# Fitting a nanobody to a bacteriocin immunity protein

A helical surface that mixes charged, polar and hydrophobic side chains poses a chemical problem: a binder must cover the greasy groups while offering partners to the polar groups it shields from water. Our target, a bacteriocin immunity protein from Lacticaseibacillus, presents such a surface.

Target sequence: MMVSKDEVVQAMERLNTALAESHPNSDTARYVRQTLKNLTNSDGVAFTGTLQTFFNMAPSIKVSDNFAFSETEKALWDKVFSFKQLGSNLWGASL

Starting nanobody: QVQLVESGGALVQPGGSLRLSCAASGFPVSSLYVRWYRQAPGKEREWVAGILPGNGGPSYEDSVEGRFTISRDDARNTVYLQMNSLKPEDTAVYYCAALRILGPGSYEQYWGQGTQVTVSS

A model of the two together, with the target as the first chain:
């Protein structure tokens, strides 16, 4: 199963919008915002590298912020992280 | 053990410039998420700027974007905050903080002692 760049960017955009509203001053919100900018401005290996870095760093940044996700935020976060599983097998096939 | 030491704080006139340094020891600064915070008297500490490890790049609070620049010198193991067009509102103690990521959901955080910046005529 292939994943398009547009699907990844759209998922990240939705997460960014939610966190910017609820936790605008958190490191998590800032990191999601910066990751979205980098994904939008890249393709190929740079895109997949940016996304892999996000998967590696974002959980620790979130824990360091000491807040709990709402149900909506958790669903949006989980959607973004669902691409980690596909990336290990089909990463870059449609990116 | 990671240690952070800030320097460069001073008294300057409005419109002036300063460069703050955050010298790290004990771990490569290129592998840390380094941020600058500031705290003015009677106010809560606020985030100013941050630089992600590796090639992740810088980010800024809206009120300082275009005036402040965060950068990293790997050879000197130091992060800088270049502050231009300083205003009285920028008066604060500036703190360097670093986040070391140990794995998914795991981290260590370090703080410097702070350096005083005063913008006054």

Numbering runs sequentially along each chain, without an antibody scheme. All structures and outcomes here come from computation, and none from measurement.

In the starting model, binder R35 forms a salt bridge with target D27, and framework W47 rests against target R30. The nanobody's CDR2 loop meets target Y31, Q34 and M57, while CDR3 lies along target M57, S60, I61, V63 and S64. Each candidate is made from, and compared with, the best design so far, called the incumbent.

## R35Y and L99I

With R35Y and L99I applied, predicted binding is greatly reduced. Tyrosine removes the CDR1 charge that pairs with target D27, and isoleucine reshapes the CDR3 side chain against target I61. The candidate cannot be placed reliably, and either substitution could be responsible.

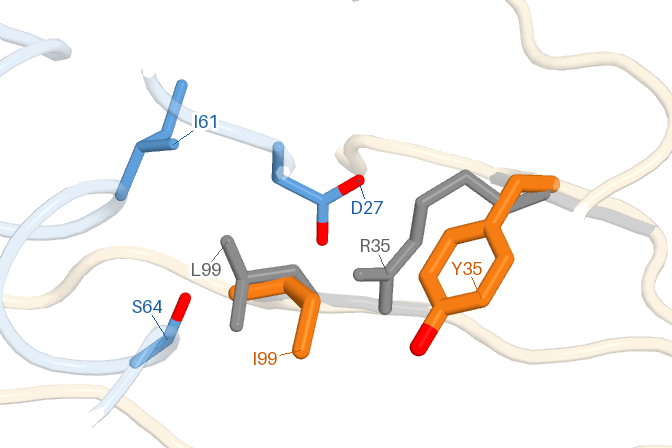
R35Y and L99I overlaid on the incumbent's pose, with old side chains gray, new ones orange, and target D27, I61 and S64 blue. Here and below, any dashes link polar atoms that lie close in one sampled model; some don't hold up in repeat predictions, and the text doesn't count them.

## G57R

In the G57R candidate, the modelled bond with the target is weaker than in the incumbent. This CDR2 glycine hydrogen-bonds through its backbone to target Q34. Arginine may crowd the loop or restrict its shape, though no dependable binding geometry emerges to confirm this.

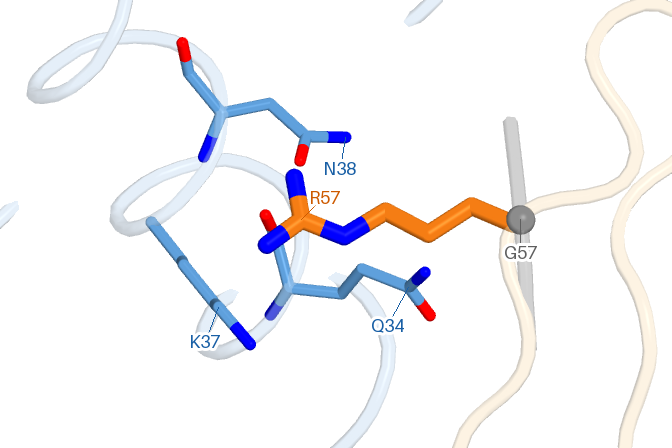
G57R overlaid on the incumbent's pose, near target Q34, K37 and N38.

## Y33L and L99S

Our model suggests that Y33L with L99S hinders recognition of the target. Both original residues, in CDR1 and CDR3 respectively, lie against target I61. Smaller replacements, one of them polar, plausibly cover it less well, but the new arrangement is uncertain.

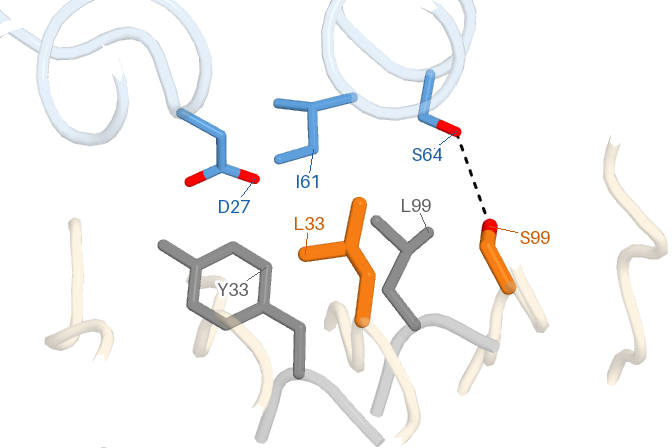
Y33L and L99S beside target D27, I61 and S64.

## G57R and S106T

Judged against the incumbent, the predicted hold of the candidate with G57R and S106T is far looser. Binder G57 and S106 make backbone hydrogen bonds to target Q34 and S60, respectively. The drop exceeds that for G57R alone, hinting that threonine adds a cost, although there is no trustworthy pose to inspect.

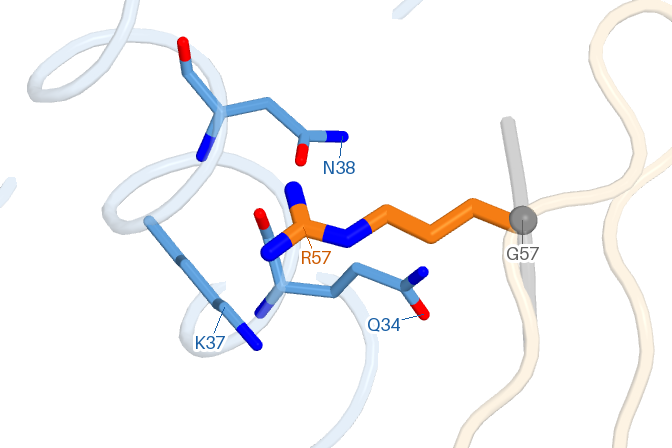
G57R from this pair, overlaid on the incumbent's pose near target Q34, K37 and N38.

## G103N

With G103N in place, the binder is predicted to outperform the incumbent. This CDR3 position keeps its backbone hydrogen bond to target S60, and neighbouring binder P104 gains packing against target N56 and P59. Asparagine, being less flexible than glycine, may settle the loop into a better fit. G103N is carried forward.

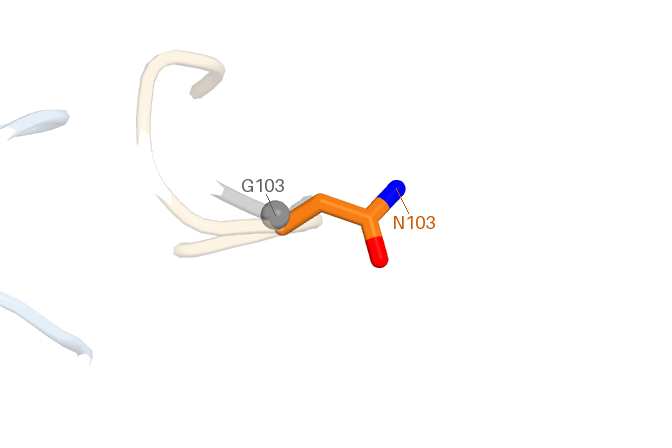
G103N, with no target residue near enough to draw.

## L52Y

With L52Y applied, binding is expected to be enhanced. Tyrosine preserves this CDR2 leucine's packing against target Y31 and Q34 and adds a hydrogen bond to the Y31 backbone. Meanwhile, binder Y33 leaves target I61 to pack against and hydrogen-bond with target D27. A ring tipped with a hydroxyl seems to suit this partly polar patch, and L52Y joins the incumbent.

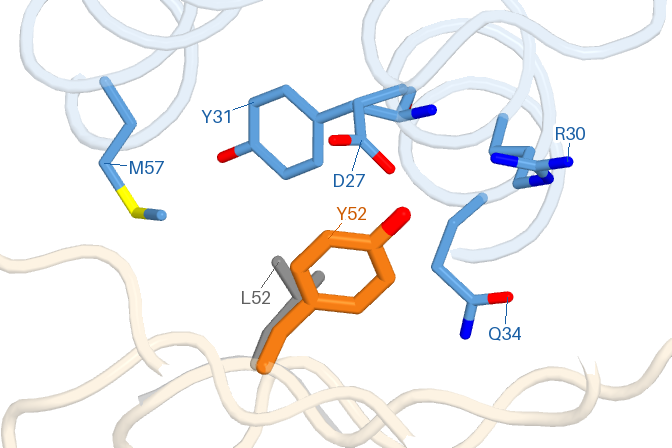
L52Y among target D27, R30, Y31, Q34 and M57.

## G105V

In the G105V candidate, the computed bond with the target is much weaker than in the incumbent. Valine keeps the backbone hydrogen bond to target S60 and reaches target V63. However, binder G56, I101 and P104 lose their respective contacts with target Q34, M57 and N56, suggesting that making room for this CDR3 side chain disturbs the wider fit.

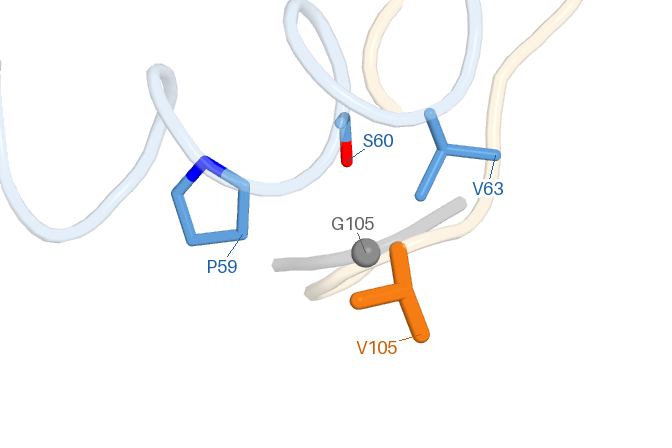
G105V beside target P59, S60 and V63.

## G105I and Y107H

Our model suggests that G105I with Y107H severely hinders recognition. Histidine still lies against target V63 and S64, but isoleucine only grazes target S60, losing glycine's backbone hydrogen bond. Binder P104 now bonds to that serine and leaves target N56. Bulk at binder position 105 again looks disruptive, though histidine may contribute.

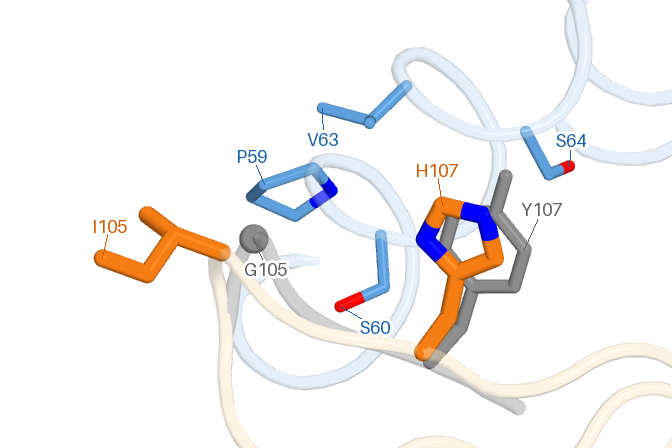
G105I and Y107H near target P59, S60, V63 and S64.

## Y107T

Judged against the incumbent, the Y107T candidate's modelled hold is far looser. Threonine touches target S60 instead of V63 and S64, probably because it lacks the ring's reach. Binder L99 picks up target S64, but binder P104 loses target N56 and P59, and binder G56 loses its hydrogen bond to target Q34.

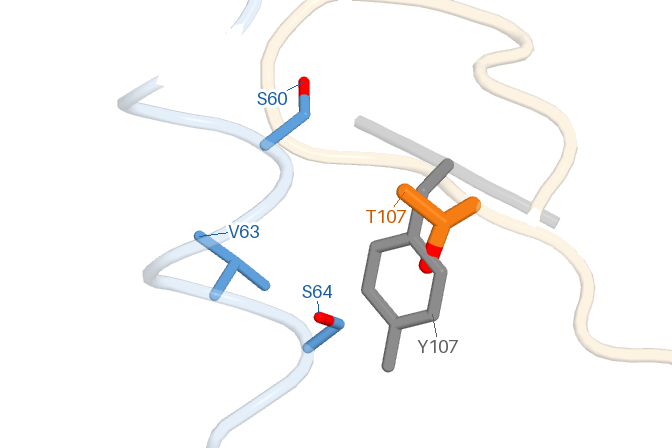
Y107T beside target S60, V63 and S64.

## S106D and Y107F

With S106D and Y107F in place, the binder roughly matches the incumbent in predicted binding. Aspartate retains the backbone hydrogen bond to target S60, phenylalanine still covers target V63 and S64, and binder L99 also reaches S64. The tyrosine hydroxyl appears dispensable, at least in this pairing. Neither substitution is kept.

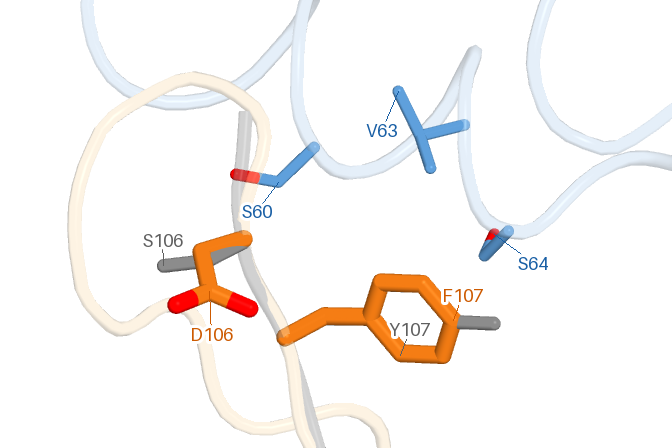
S106D and Y107F with target S60, V63 and S64.

## P53N and S106T

With P53N and S106T applied, computed binding is sharply reduced. Threonine maintains the backbone bond to target S60, but asparagine gives up proline's CDR2 packing against target M57. Binder Y33 moves from target D27 to M57 and I61, while binder Y52 loses its hydrogen bond to target Y31 and touches target T53. Proline may help organize this region, although its role cannot be separated from that of S106T.

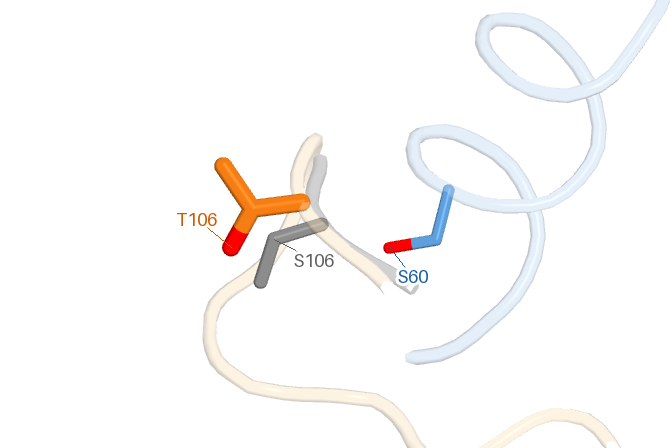
S106T beside target S60.

## Y107K

In the Y107K candidate, the predicted bond with the target is far weaker than in the incumbent. Lysine keeps contact with target S64 but loses V63. A flexible, charged chain is probably a poor replacement for a flat ring against valine's methyl groups.

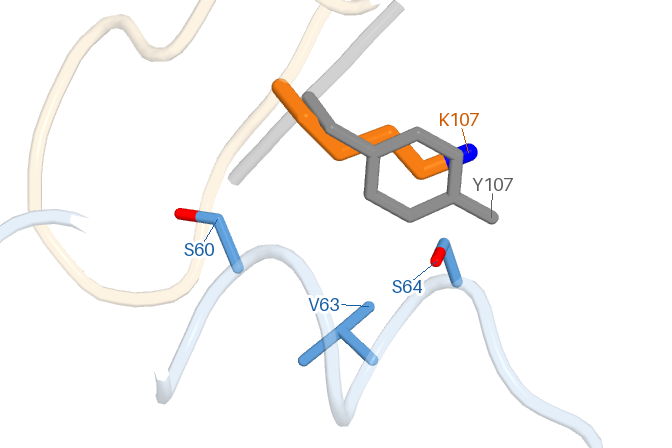
Y107K near target S60, V63 and S64.

## Y33W and S106T

Our model suggests that Y33W with S106T hinders recognition. Tryptophan touches target D27 and I61 but lacks tyrosine's hydrogen bond to D27, while threonine keeps the backbone bond to target S60. The missing hydroxyl could explain the decline, but so could threonine's branching.

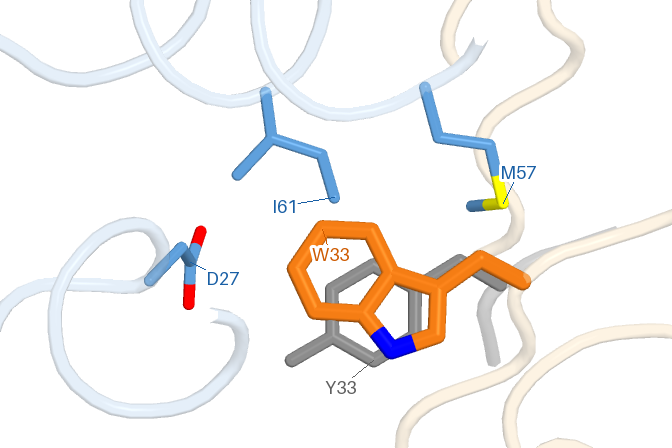
Y33W among target D27, M57 and I61.

## S31I

Judged against the incumbent, the S31I candidate's expected hold is neither noticeably firmer nor looser. This CDR1 position makes no lasting target contact with either side chain, so the added hydrocarbon apparently has nothing to cover. The incumbent stays.

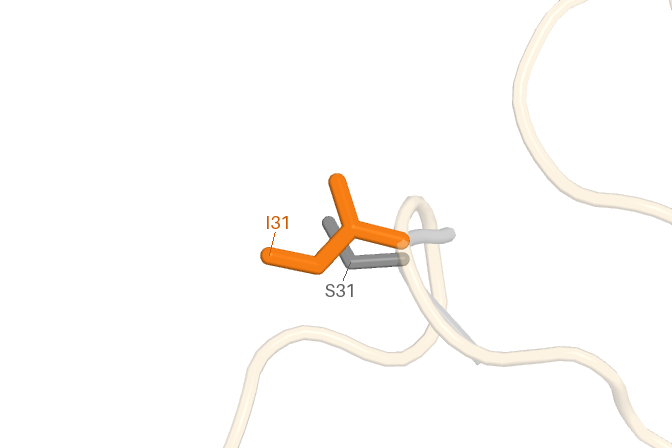
S31I, with no target residue within drawing range.

## P58Y and S106Y

With P58Y and S106Y in place, the binder outperforms the incumbent in the prediction. CDR2 position 58 still only brushes target Q34, and CDR3 position 106 keeps its backbone bond to target S60. Binder L99 gains target S64, while binder G56 loses its bond to target Q34. These contacts do not clearly explain the gain. Both substitutions are carried forward.

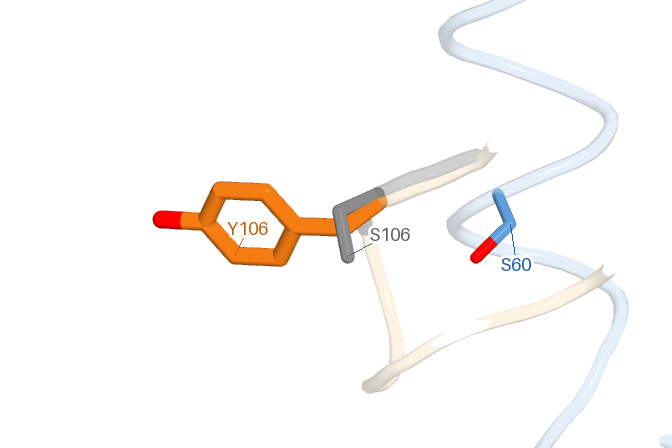
S106Y beside target S60.

## L99N and N103L

With L99N and N103L applied, modelled binding is greatly reduced, and the complex has no reliable geometry. A polar amide replaces the leucine lying against target I61 and S64, and leucine replaces the asparagine whose backbone bonds to target S60. Either substitution could unsettle CDR3.

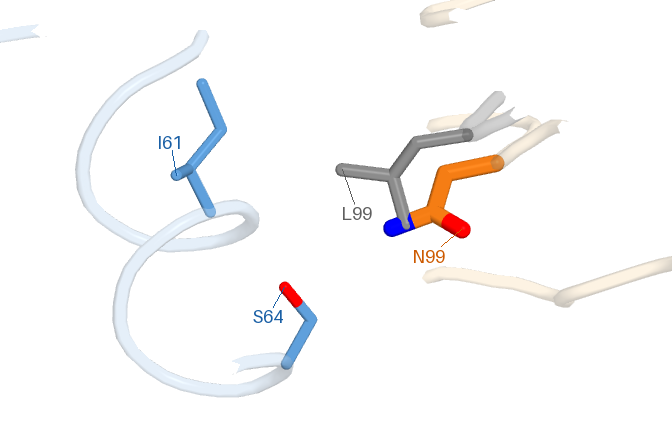
L99N near target I61 and S64.

## L99G

In the L99G candidate, the bond with the target is predicted to be much weaker than in the incumbent. Glycine removes the side chain covering target I61 and S64, and no convincing pose results. This single substitution suggests that leucine matters for hydrophobic packing, loop support or both.

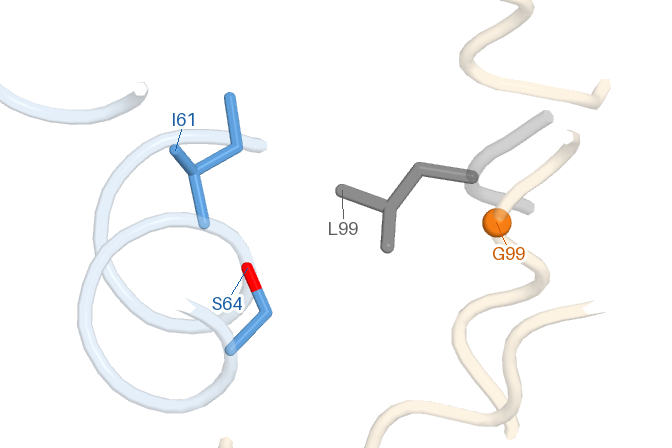
L99G near target I61 and S64.

## Y52K and P53M

Our model suggests that Y52K with P53M strongly hinders recognition. The pair removes the tyrosine engaging target Y31 and Q34 and the proline against target M57. Two flexible chains may fail to preserve CDR2's shape, but the placement is too uncertain to tell.

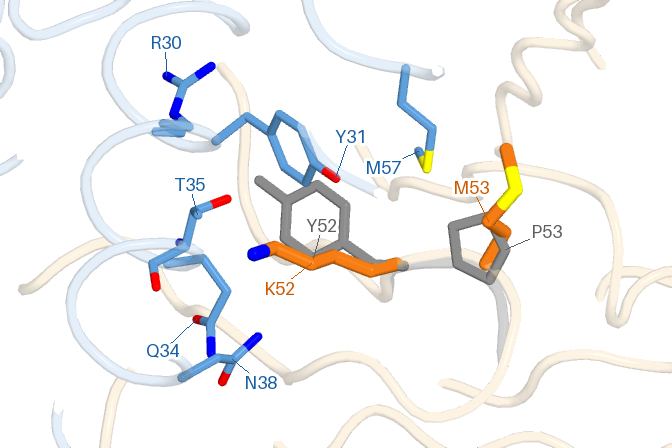
Y52K and P53M overlaid on the incumbent's pose, near target residues including Y31, Q34 and M57.

## What this target wants from a binder

The best design combines L52Y, P58Y, G103N and S106Y. It is predicted to bind far better than the starting nanobody, with a confidently modelled interface.

Final sequence: QVQLVESGGALVQPGGSLRLSCAASGFPVSSLYVRWYRQAPGKEREWVAGIYPGNGGYSYEDSVEGRFTISRDDARNTVYLQMNSLKPEDTAVYYCAALRILNPGYYEQYWGQGTQVTVSS

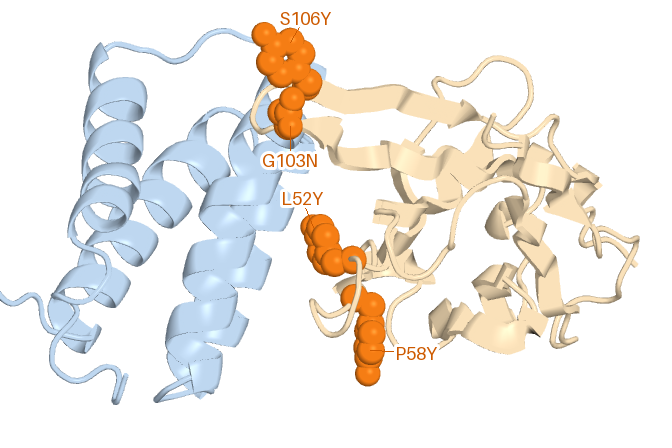
The final complex, with the target pale blue, the binder pale orange and the substituted side chains as orange spheres.

Around target D27 to N38, the predictions favor packing combined with polar partners. Binder R35 supplies a positive charge and Y33 a hydrogen bond for target D27, binder W47 covers target R30, and the backbone of binder G56 bonds to target N38. Tyrosine at binder position 52, which both packs and hydrogen-bonds, has the most direct support.

Around target N56 to S64, they favor hydrophobic cover from binder P53, L99, I101 and P104, with tyrosine or perhaps phenylalanine at 107. Target S60 is held by the binder's backbone at 103, 105 and 106, so loop shape probably matters there. Asparagine is preferred to glycine at 103, glycine is best kept at 105, and 106 accepts several side chains, although every candidate with threonine there fares worse.

The predictions argue against arginine at binder position 57, branched bulk at 105, threonine or lysine at 107, and removal of the leucine at 99. An added contact appears useful only when the rest of the interface can accommodate it.